# Building a nanobody against a bacterial thioesterase

A tryptophan sits exposed on a helix of this target, a broad aromatic surface that a binder can lean on. The target is a thioesterase from Flavobacteriales, and the binder is a nanobody, a single antibody domain that reaches its target mostly through three loops, CDR1 to CDR3. Every structure and every outcome described here was computed by a prediction model; none was measured in a laboratory.

Target sequence: MSFVYHANYVKYFEMGRISWLRNLGFSYKEMEEQGILLPVIELKINFRQSARFDDELTLLTKLIKKPSYTIEFKYEIFKKEEIITFGYTKLIFIKSSNNKPIRCPLNILEAINLEP

Starting nanobody sequence: QVQLVESGGGSVQAGGSLRLSCAASGSDEIIWERGWFRQAPGKEREGVAALLSRRGSTYYADSVKGRFTVSLDNAKNTVYLQMNSLKPEDTALYYCAASEWNSGNPGNARGIDYWGQGTQVTVSA

Here is the predicted structure of the unmutated complex.
């Protein structure tokens, strides 16, 4: 009861990638309105330590590589100085009208790859 | 491996200005956040200013808001800290920092992958 249930870490990972997209100026709602879905197709998680429900946790979210048909994230969760959980998700871009994979939208790629 | 080299530190009287520069070189790692930390003698390193994304979202510590401006020159792969209206309490060793992580708390040193060696800023009364 006092400890975070394992499935809650998956919700934390989702919060991390939502924040990541927002910091680029994008949202799932806007993508869905444009006919683009981004379901999770792979999840990996490693539990190192337990956390209590009221612990203050730090979530780090990192894009692994340039997106293609998929986008891949790593996650690390810390309690103070100690890593307690780390994980990975792979998501796939899907056109909602036909449920077929598409490449990462160009505007997202451009926001990631702002280079001189 | 990303390497960060700071420059632009020095001594200035209160009310003055300095511009710090941080040139990045090295590997093809995707750098998500770039920014500046500082450490005064006997104190913990604290976040000062950061670019939180390649689209230019910024963070500033409350103590420097309105006085400091962080910016990026993509062509030179260089991040700047323009420091105006300097105060004696701004005296510190200033570190350039870079991260591959979105931290959600950009003033926190956790998640910083790369650090510069530091450049001294001294503000006299």
């Amino acid at each position: 009861m006092s400890f975070v249930y394992h499935a809650n870490y998956v919700k934390y990972f989702e919060m991390g990638r939502i924040s990541w997209l927002r910091n680029l100026g994008f949202s799932y709602k806007e993508m869905e309105e444009q006919g683009i879905l981004l379901p999770v197709i792979e999840l990996k998680i490693n539990f190192r330590q337990s956390a209590r429900f009221d612990d203050e946790l730090t979530l780090l979210t990192k894009l692994i590589k340039k997106p293609s048909y998929t986008i891949e994230f790593k996650y690390e969760i810390f309690k103070k100085e100690e890593i307690i959980t780390f994980g990975y998700t792979k998501l796939i871009f899907i056109k909602s009208s036909n449920n077929k994979p598409i490449r990462c939208p160009l505007n997202i790629l451009e926001a990631i790859n702002l280079e001189p | 491996q990303v390497q960060l080299v700071e420059s632009g530190g020095g001594s200035v009287q209160a009310g003055g200005s300095l511009r710090l520069s941080c040139a990045a070189s090295g590997s093809d790692e995707i750098i998500w956040e770039r920014g500046w930390f500082r450490q005064a003698p006997g104190k913990e390193r604290e976040g000062v200013a950061a670019l939180l994304s390649r689209r230019g979202s910024t963070y500033y510590a409350d103590s420097v808001k309105g006085r400091f401006t962080v910016s990026l020159d993509n062509a030179k792969n260089t991040v700047y800290l323009q420091m105006n209206s300097l105060k004696p309490e701004d005296t510190a060793l200033y570190y350039c920092a870079a991260s591959e992580w979105n931290s959600g708390n950009p003033g926190n040193a956790r998640g910083i992958d790369y650090w510069g060696q530091g450049t001294q800023v001294t503000v006299s009364a």

Residues are numbered sequentially along each chain, not by an antibody scheme.

The exposed tryptophan is the target's W20. Nearby on the helices are S19, N23 and L24. Beside them runs a strand surface with L60, T61 and K62, flanked by K74, Y75 and E76. In the starting design, the binder's W32 (CDR1) and N102 (CDR3) rest against W20, while its W101 (CDR3) covers much of the strand surface. Each design below changes the running best, which at first is this starting nanobody.

## R to T at position 54, W to I at position 101

The binder's R54, in CDR2, forms a salt bridge with the target's E115, hydrogen-bonds to the backbone of I112 and L114, and lies against L114. W101, in CDR3, spreads over L60, T61, K62, K74, Y75 and E76. This design replaces both with smaller, uncharged side chains.

If the two mutations go ahead, the running best will be much the better binder of the target, by the model's prediction. The model finds no reliable placement for the new side chains. Losing a charge and a large aromatic ring probably hurts, but the pair can't be separated. The starting design stays.

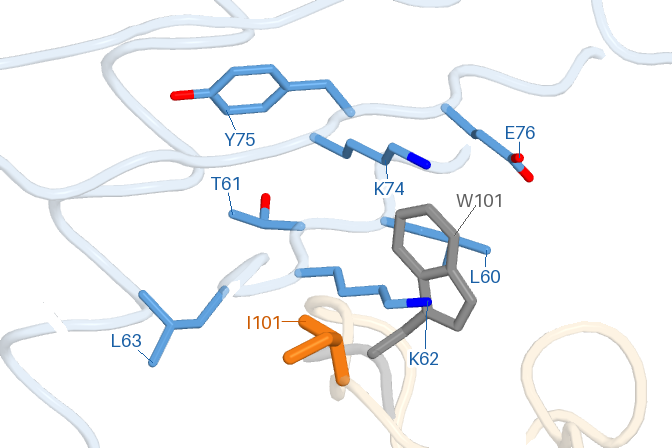
W to I at position 101, laid onto the earlier design's pose, with the old side chain in gray, the new one in orange and the target's L60, T61, K62, L63, K74, Y75 and E76 in blue. Dashes in these pictures mark polar contacts in a single prediction; some don't hold up in repeat predictions, and the text doesn't count them.

## E to D at position 100

E100, in CDR3, makes a salt bridge with the target's K62 and lies along it. Aspartate keeps the negative charge on a shorter side chain.

Swapped into the running best, the E to D change is predicted to impair binding to the target. No dependable pose emerges, so the new contacts can't be read. The shorter reach toward K62 may be the problem. The running best keeps E100.

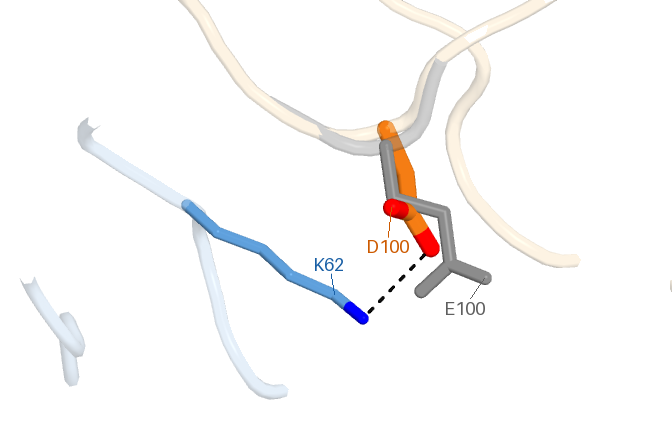
E to D at position 100, beside the target's K62.

## E to W at position 100

The same glutamate, with the same salt bridge to K62, now gives way to a large aromatic side chain with no charge.

The E to W variant binds the target far worse, probably, according to the model. Again the pose is too uncertain to interpret. Tryptophan can't replace the salt bridge, and its bulk may not fit here. E100 remains in place.

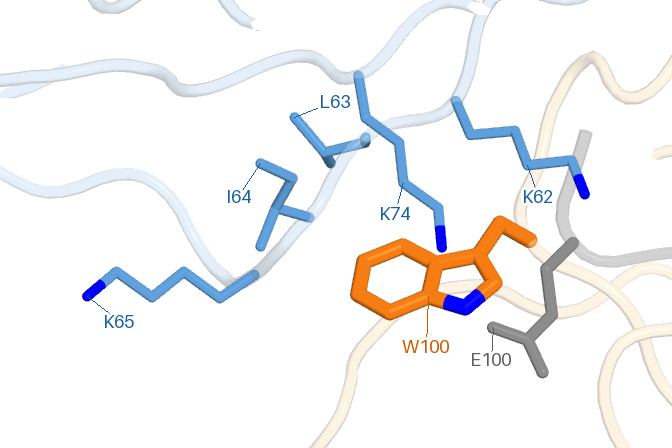
E to W at position 100, with the target's K62, L63, I64, K65 and K74.

## E to S at position 100

The third replacement for E100 is small and polar. It gives up the charge that pairs with K62.

Variant E to S at position 100 on the binder; predicted affinity increased relative to the running best. S100 hydrogen-bonds to K62, and the binder's E29, in CDR1, now forms a salt bridge with that lysine. R54 also gains contact with L24 and a hydrogen bond to the backbone of A111. Perhaps a small polar residue suffices here when another residue supplies the negative charge. This design becomes the running best, and S100 is carried forward.

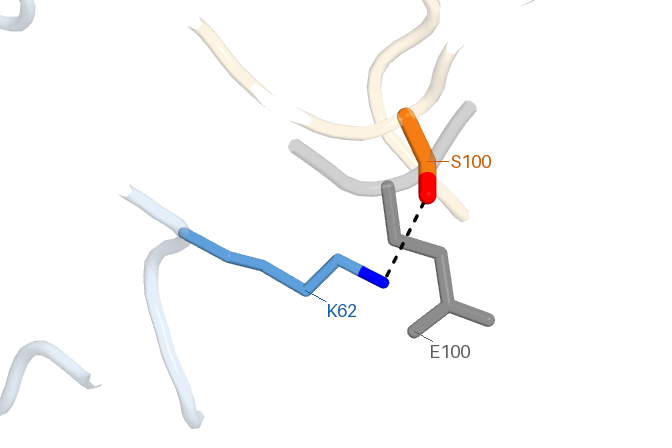
E to S at position 100, beside the target's K62.

## G to I at position 104, D to P at position 113

Both positions are in CDR3. G104 only grazes the target's L59, while D113 forms a salt bridge with K62. The mutations add a bulky greasy side chain at the first and remove the charge at the second.

What this pair does, basically, is reduce binding by a wide margin, the model predicts. It gives no trustworthy pose. Proline can't form D113's salt bridge, a likely cost, though the isoleucine may share the blame. Neither mutation is kept.

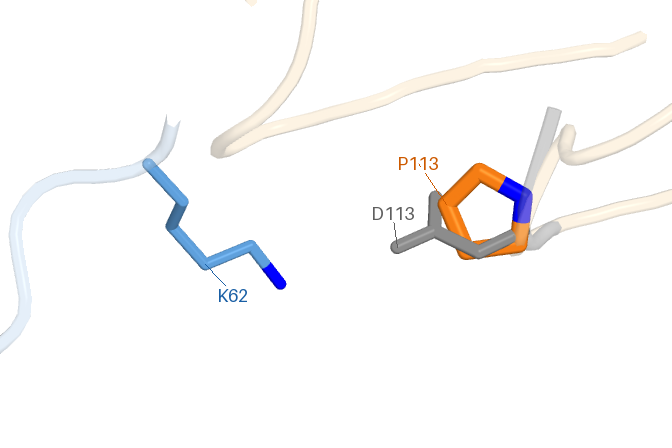
D to P at position 113, laid onto the earlier design's pose, beside the target's K62.

## N to D at position 108

N108, in CDR3, has only a marginal contact with the target's T58. Aspartate is similar in size but negatively charged.

The binder bearing D108 is predicted to engage the target about as tightly as the running best does. D108 holds no lasting contact. Elsewhere, I30 gains L63 and K65, and R55 gains a hydrogen bond to the backbone of L24. In exchange, R54 loses L24 and its hydrogen bond to the backbone of A111, and R55 loses N23. With so little contact at position 108 to begin with, a small effect is plausible. The running best keeps N108.

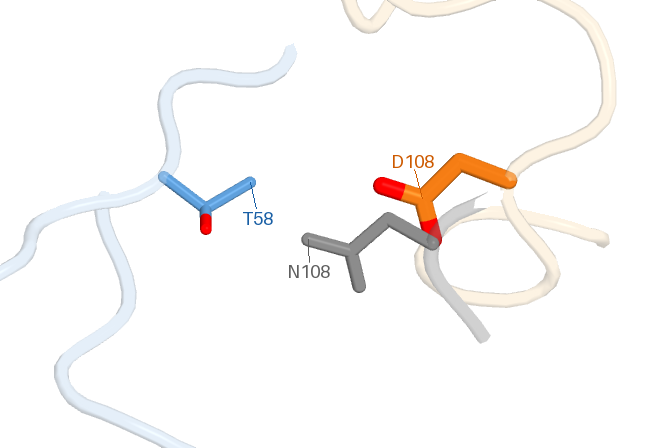
N to D at position 108, near the target's T58.

## I to V at position 31, D to F at position 113

I31, in CDR1, makes no lasting contact with the target, and valine is only slightly smaller. D113 holds its salt bridge with K62, which phenylalanine would replace with an uncharged ring.

If these mutations go ahead, the running best will remain by far the better binder, the model expects. No credible pose is available. Loss of the charge facing K62 is the likelier cause, but the design doesn't isolate it. I31 and D113 both stay.

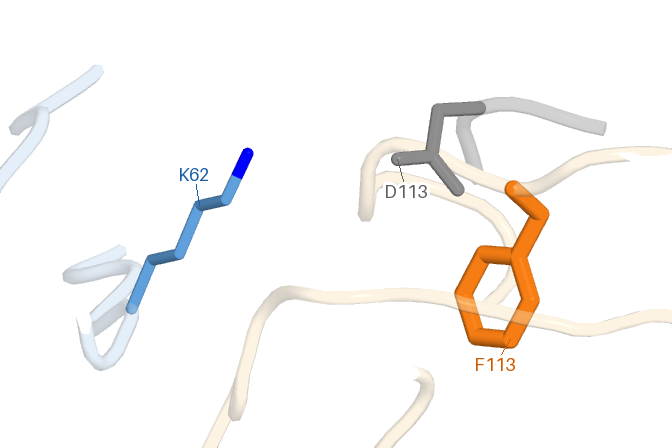
D to F at position 113, beside the target's K62.

## W to K at position 101, G to F at position 111

W101 still lies across L60, T61, K62, K74 and E76. G111, also in CDR3, just brushes L60. One mutation trades an aromatic ring for a positive charge; the other adds a ring where there was no side chain.

Swapped into the running best, this pair is predicted to impair binding severely. The pose can't be trusted in detail. A lysine at 101 would probably sit poorly near the target's K62 and K74, since like charges repel, but the phenylalanine's share is unknown. The running best is unchanged.

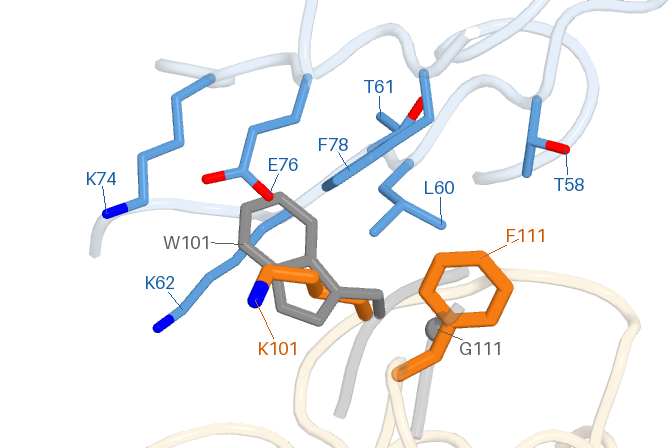
W to K at position 101 and G to F at position 111, with the target's T58, L60, T61, K62, K74, E76 and F78.

## N to Y at position 102, S to T at position 103

N102 hydrogen-bonds to S19 and N23, rests against W20, and pairs backbone to backbone with T61. Its neighbor S103 lightly touches T58, L59 and L60. Both mutations enlarge the side chain while keeping a hydroxyl or other polar group.

The double variant binds the target better, probably, in the model's estimate. Y102 keeps all of those hydrogen bonds and now touches S19, N23 and T61 as well as W20. T103 settles against L60. The added contact area is a reasonable explanation, shared between the two. Both mutations enter the running best.

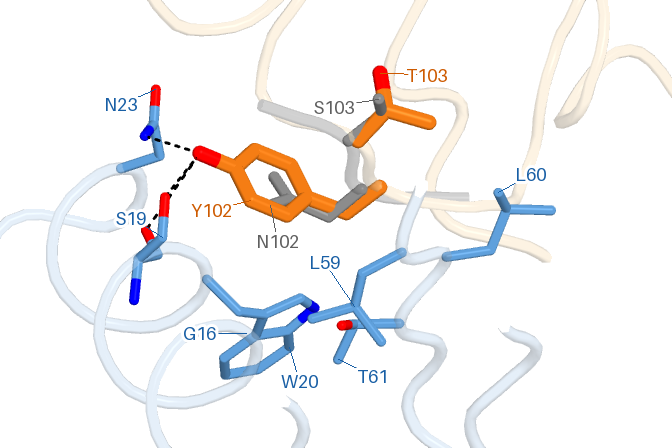
N to Y at position 102 and S to T at position 103, with the target's G16, S19, W20, N23, L59, L60 and T61.

## R to I at position 55

R55, in CDR2, lies against the target's N23. Isoleucine removes its positive charge.

Variant R to I at position 55 on the binder; predicted affinity roughly matched to the running best. I55 touches N23 just as the arginine did, which suggests that the charge matters little here. The running best retains R55.

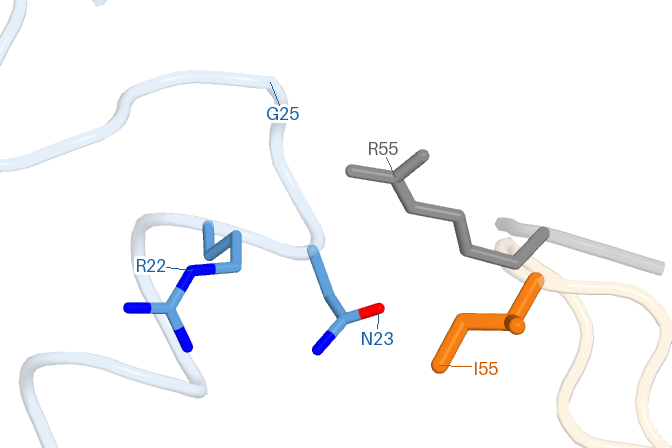
R to I at position 55, with the target's R22, N23 and G25.

## S to M at position 100, Y to H at position 102

S100 hydrogen-bonds to K62. Y102 hydrogen-bonds to S19 and N23, touches W20 and its neighbors, and pairs with T61 through the backbone. The mutations bring in a longer, greasy side chain and a smaller ring.

What this pair does, basically, is reduce binding greatly, by prediction. H102 retains the listed contacts of Y102, while M100 only lies against K62. E29 loses its salt bridge with K62, I30 loses I112, and W32 loses N23; S53 gains a hydrogen bond to the backbone of N23. Weaker polar contact with K62 may contribute, but these changes hardly account for so large a drop. S100 and Y102 stay.

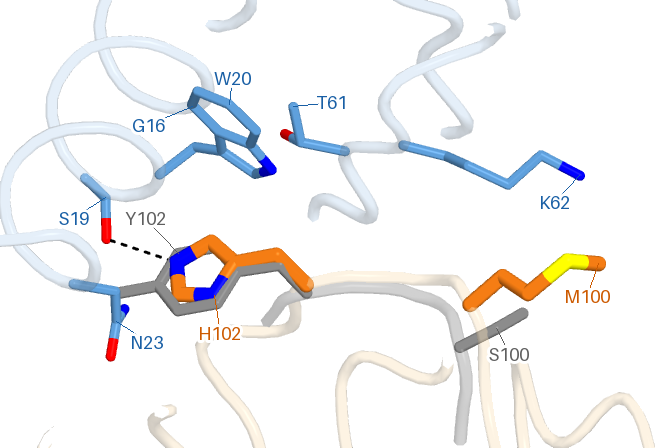
S to M at position 100 and Y to H at position 102, with the target's G16, S19, W20, N23, T61 and K62.

## E to K at position 29, Y to E at position 102

E29 forms the CDR1 salt bridge with K62, and lysine reverses its charge. At position 102, glutamate replaces the tyrosine ring that rests against W20.

The binder bearing both mutations is predicted to engage the target far less tightly than the running best does. The model commits to no clear pose. Lysine facing lysine should repel, and glutamate has no ring to offer W20, but their separate costs are unknown. Neither is carried forward.

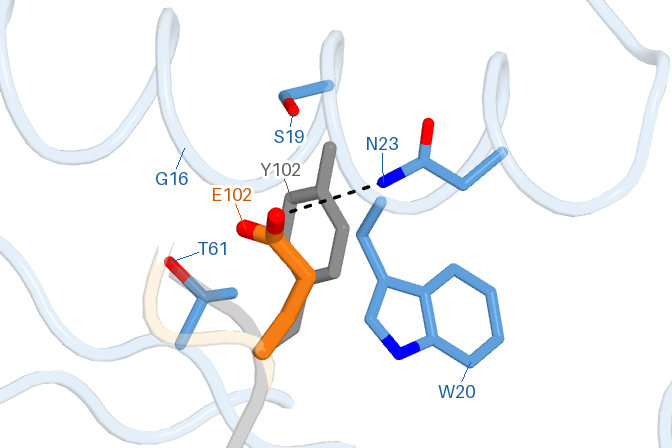
Y to E at position 102, with the target's G16, S19, W20, N23 and T61.

## W to S at position 101, R to S at position 110

W101 covers the strand surface from L60 to E76. R110, in CDR3, forms a salt bridge with E81, hydrogen-bonds to the backbone of K80, and touches T58, F78, K80 and E81. Serine replaces both.

If this pair goes ahead, the running best will be much the better binder, the model predicts. No firm pose supports a closer reading. Two large side chains give way to small ones, so lost contact is a likely cause, not divisible between them. W101 and R110 stay.

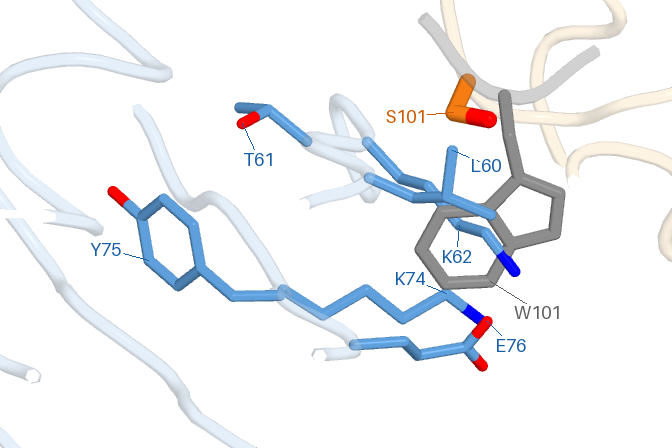
W to S at position 101, with the target's L60, T61, K62, K74, Y75 and E76.

## R to K at position 54, G to R at position 111

R54 now lies against the target's L24, and G111 barely reaches L60. The first mutation keeps a positive charge; the second introduces one.

Swapped into the running best, the pair is predicted to boost binding to the target. K54 still touches L24. R111 lies against L60 and E76 and forms a salt bridge with E76. I30 gains L24 and L63 but loses I112, S100 rests against K62, and R110 loses its salt bridge with E81. The new opposite-charge pairing is a plausible benefit, though the design doesn't isolate it. Both mutations join the running best.

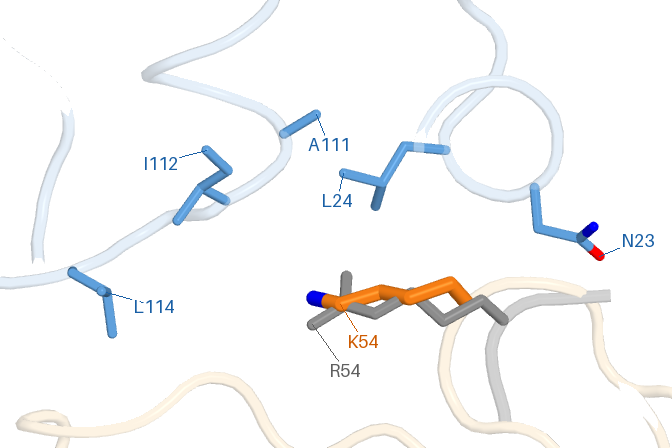
R to K at position 54, with the target's N23, L24, A111, I112 and L114.

## Y to W at position 102

Y102 hydrogen-bonds to the side chains of S19 and N23 and to the backbone of S19, touches S19, W20, N23 and T61, and pairs with T61 through the backbone. Tryptophan offers a larger aromatic surface.

The Y to W variant binds the target worse, probably, in the model's view. W102 keeps the same neighbors and the T61 pairing, but loses the hydrogen bonds to N23 and to the backbone of S19. R110 also loses L60. More ring doesn't seem to make up for less hydrogen bonding. Y102 stays.

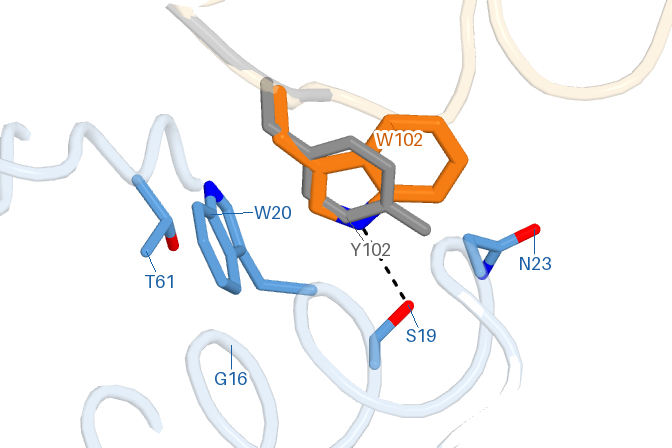
Y to W at position 102, with the target's G16, S19, W20, N23 and T61.

## W to Y at position 32, W to S at position 101

W32 rests against W20, N23 and L24, and W101 against the strand surface. One becomes a smaller aromatic residue, the other a small polar one.

Variant W to Y at 32 with W to S at 101 on the binder; predicted affinity sharply decreased relative to the running best. The whole pose shifts. Y32 touches W20 and L24 and hydrogen-bonds to the backbone of W20, but S101 reaches only L60. I30 swaps W20 and L24 for K65, K54 loses L24, and R110 and R111 form salt bridges with E81. The shrunken contact at 101 is the likeliest weakness, though the two mutations remain entangled. Both tryptophans are kept.

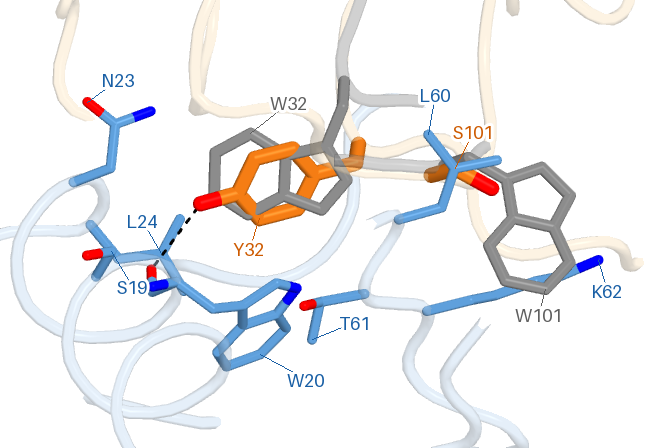
W to Y at position 32 and W to S at position 101, with the target's S19, W20, N23, L24, L60, T61 and K62.

## Y to L at position 102

Leucine keeps a greasy side chain at position 102 but removes the tyrosine's ring and hydroxyl.

What Y to L does, basically, is reduce binding, by prediction. L102 still touches W20 and N23 and keeps the backbone pairing with T61, but the hydrogen bonds to S19 and N23 are gone. I30 loses L24 and L63, and R110 loses L60. Greasy contact alone seems insufficient here. The running best keeps Y102.

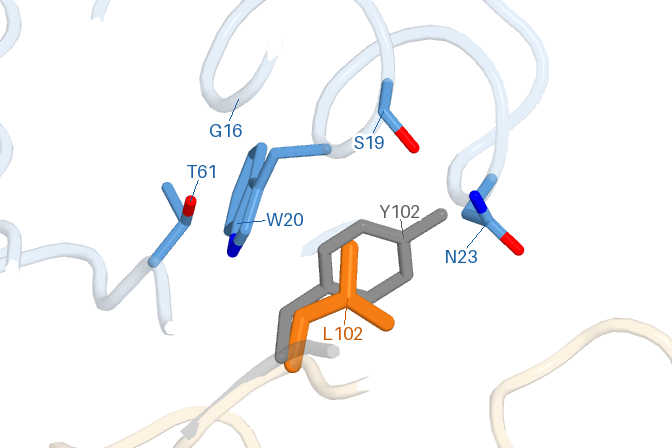
Y to L at position 102, with the target's G16, S19, W20, N23 and T61.

## The overall best

The overall best is the design that added K54 and R111. It also carries S100, Y102 and T103, and it is predicted to bind far better than the starting nanobody. Confidence in its modelled interface is moderate.

Final nanobody sequence: QVQLVESGGGSVQAGGSLRLSCAASGSDEIIWERGWFRQAPGKEREGVAALLSKRGSTYYADSVKGRFTVSLDNAKNTVYLQMNSLKPEDTALYYCAASSWYTGNPGNARRIDYWGQGTQVTVSA

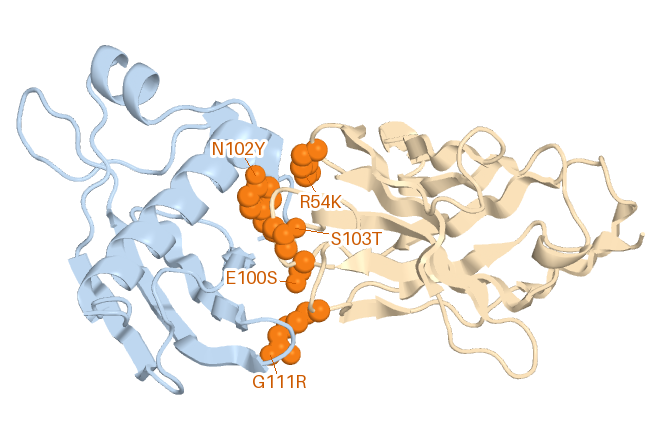
The whole final complex, with the target in pale blue, the binder in pale orange, and the side chains that differ from the start shown as orange spheres.

## What this target wants from a binder

The predictions favor a large aromatic residue at binder position 101, lying across the target's L60, T61, K62, K74, Y75 and E76. Isoleucine, lysine and serine there all came with large predicted losses, but always alongside another mutation, so the position's own share is unproven.

At position 102, they favor tyrosine, which combines a ring against W20 with hydrogen bonds to S19 and N23. Tryptophan and leucine, each tested alone, are both predicted to be worse. Histidine and glutamate also fared badly, but in company.

Around K62, the predictions favor a small polar residue at position 100, with acids elsewhere to balance the lysine's charge. Serine at 100 is predicted to beat glutamate, while aspartate and tryptophan fall short of it. E29 and D113 look worth keeping as acids, though their replacements were never tested alone. An arginine at 111, facing E76, is also favored, with its credit shared with lysine at 54.

Position 55 appears tolerant, since isoleucine does about as well as arginine, and so does position 108, where aspartate changes little. What to avoid, as far as these predictions go, is shrinking the aromatic contact over the strands, placing positive charge against K62, or giving up the polar half of Y102 for more greasy surface.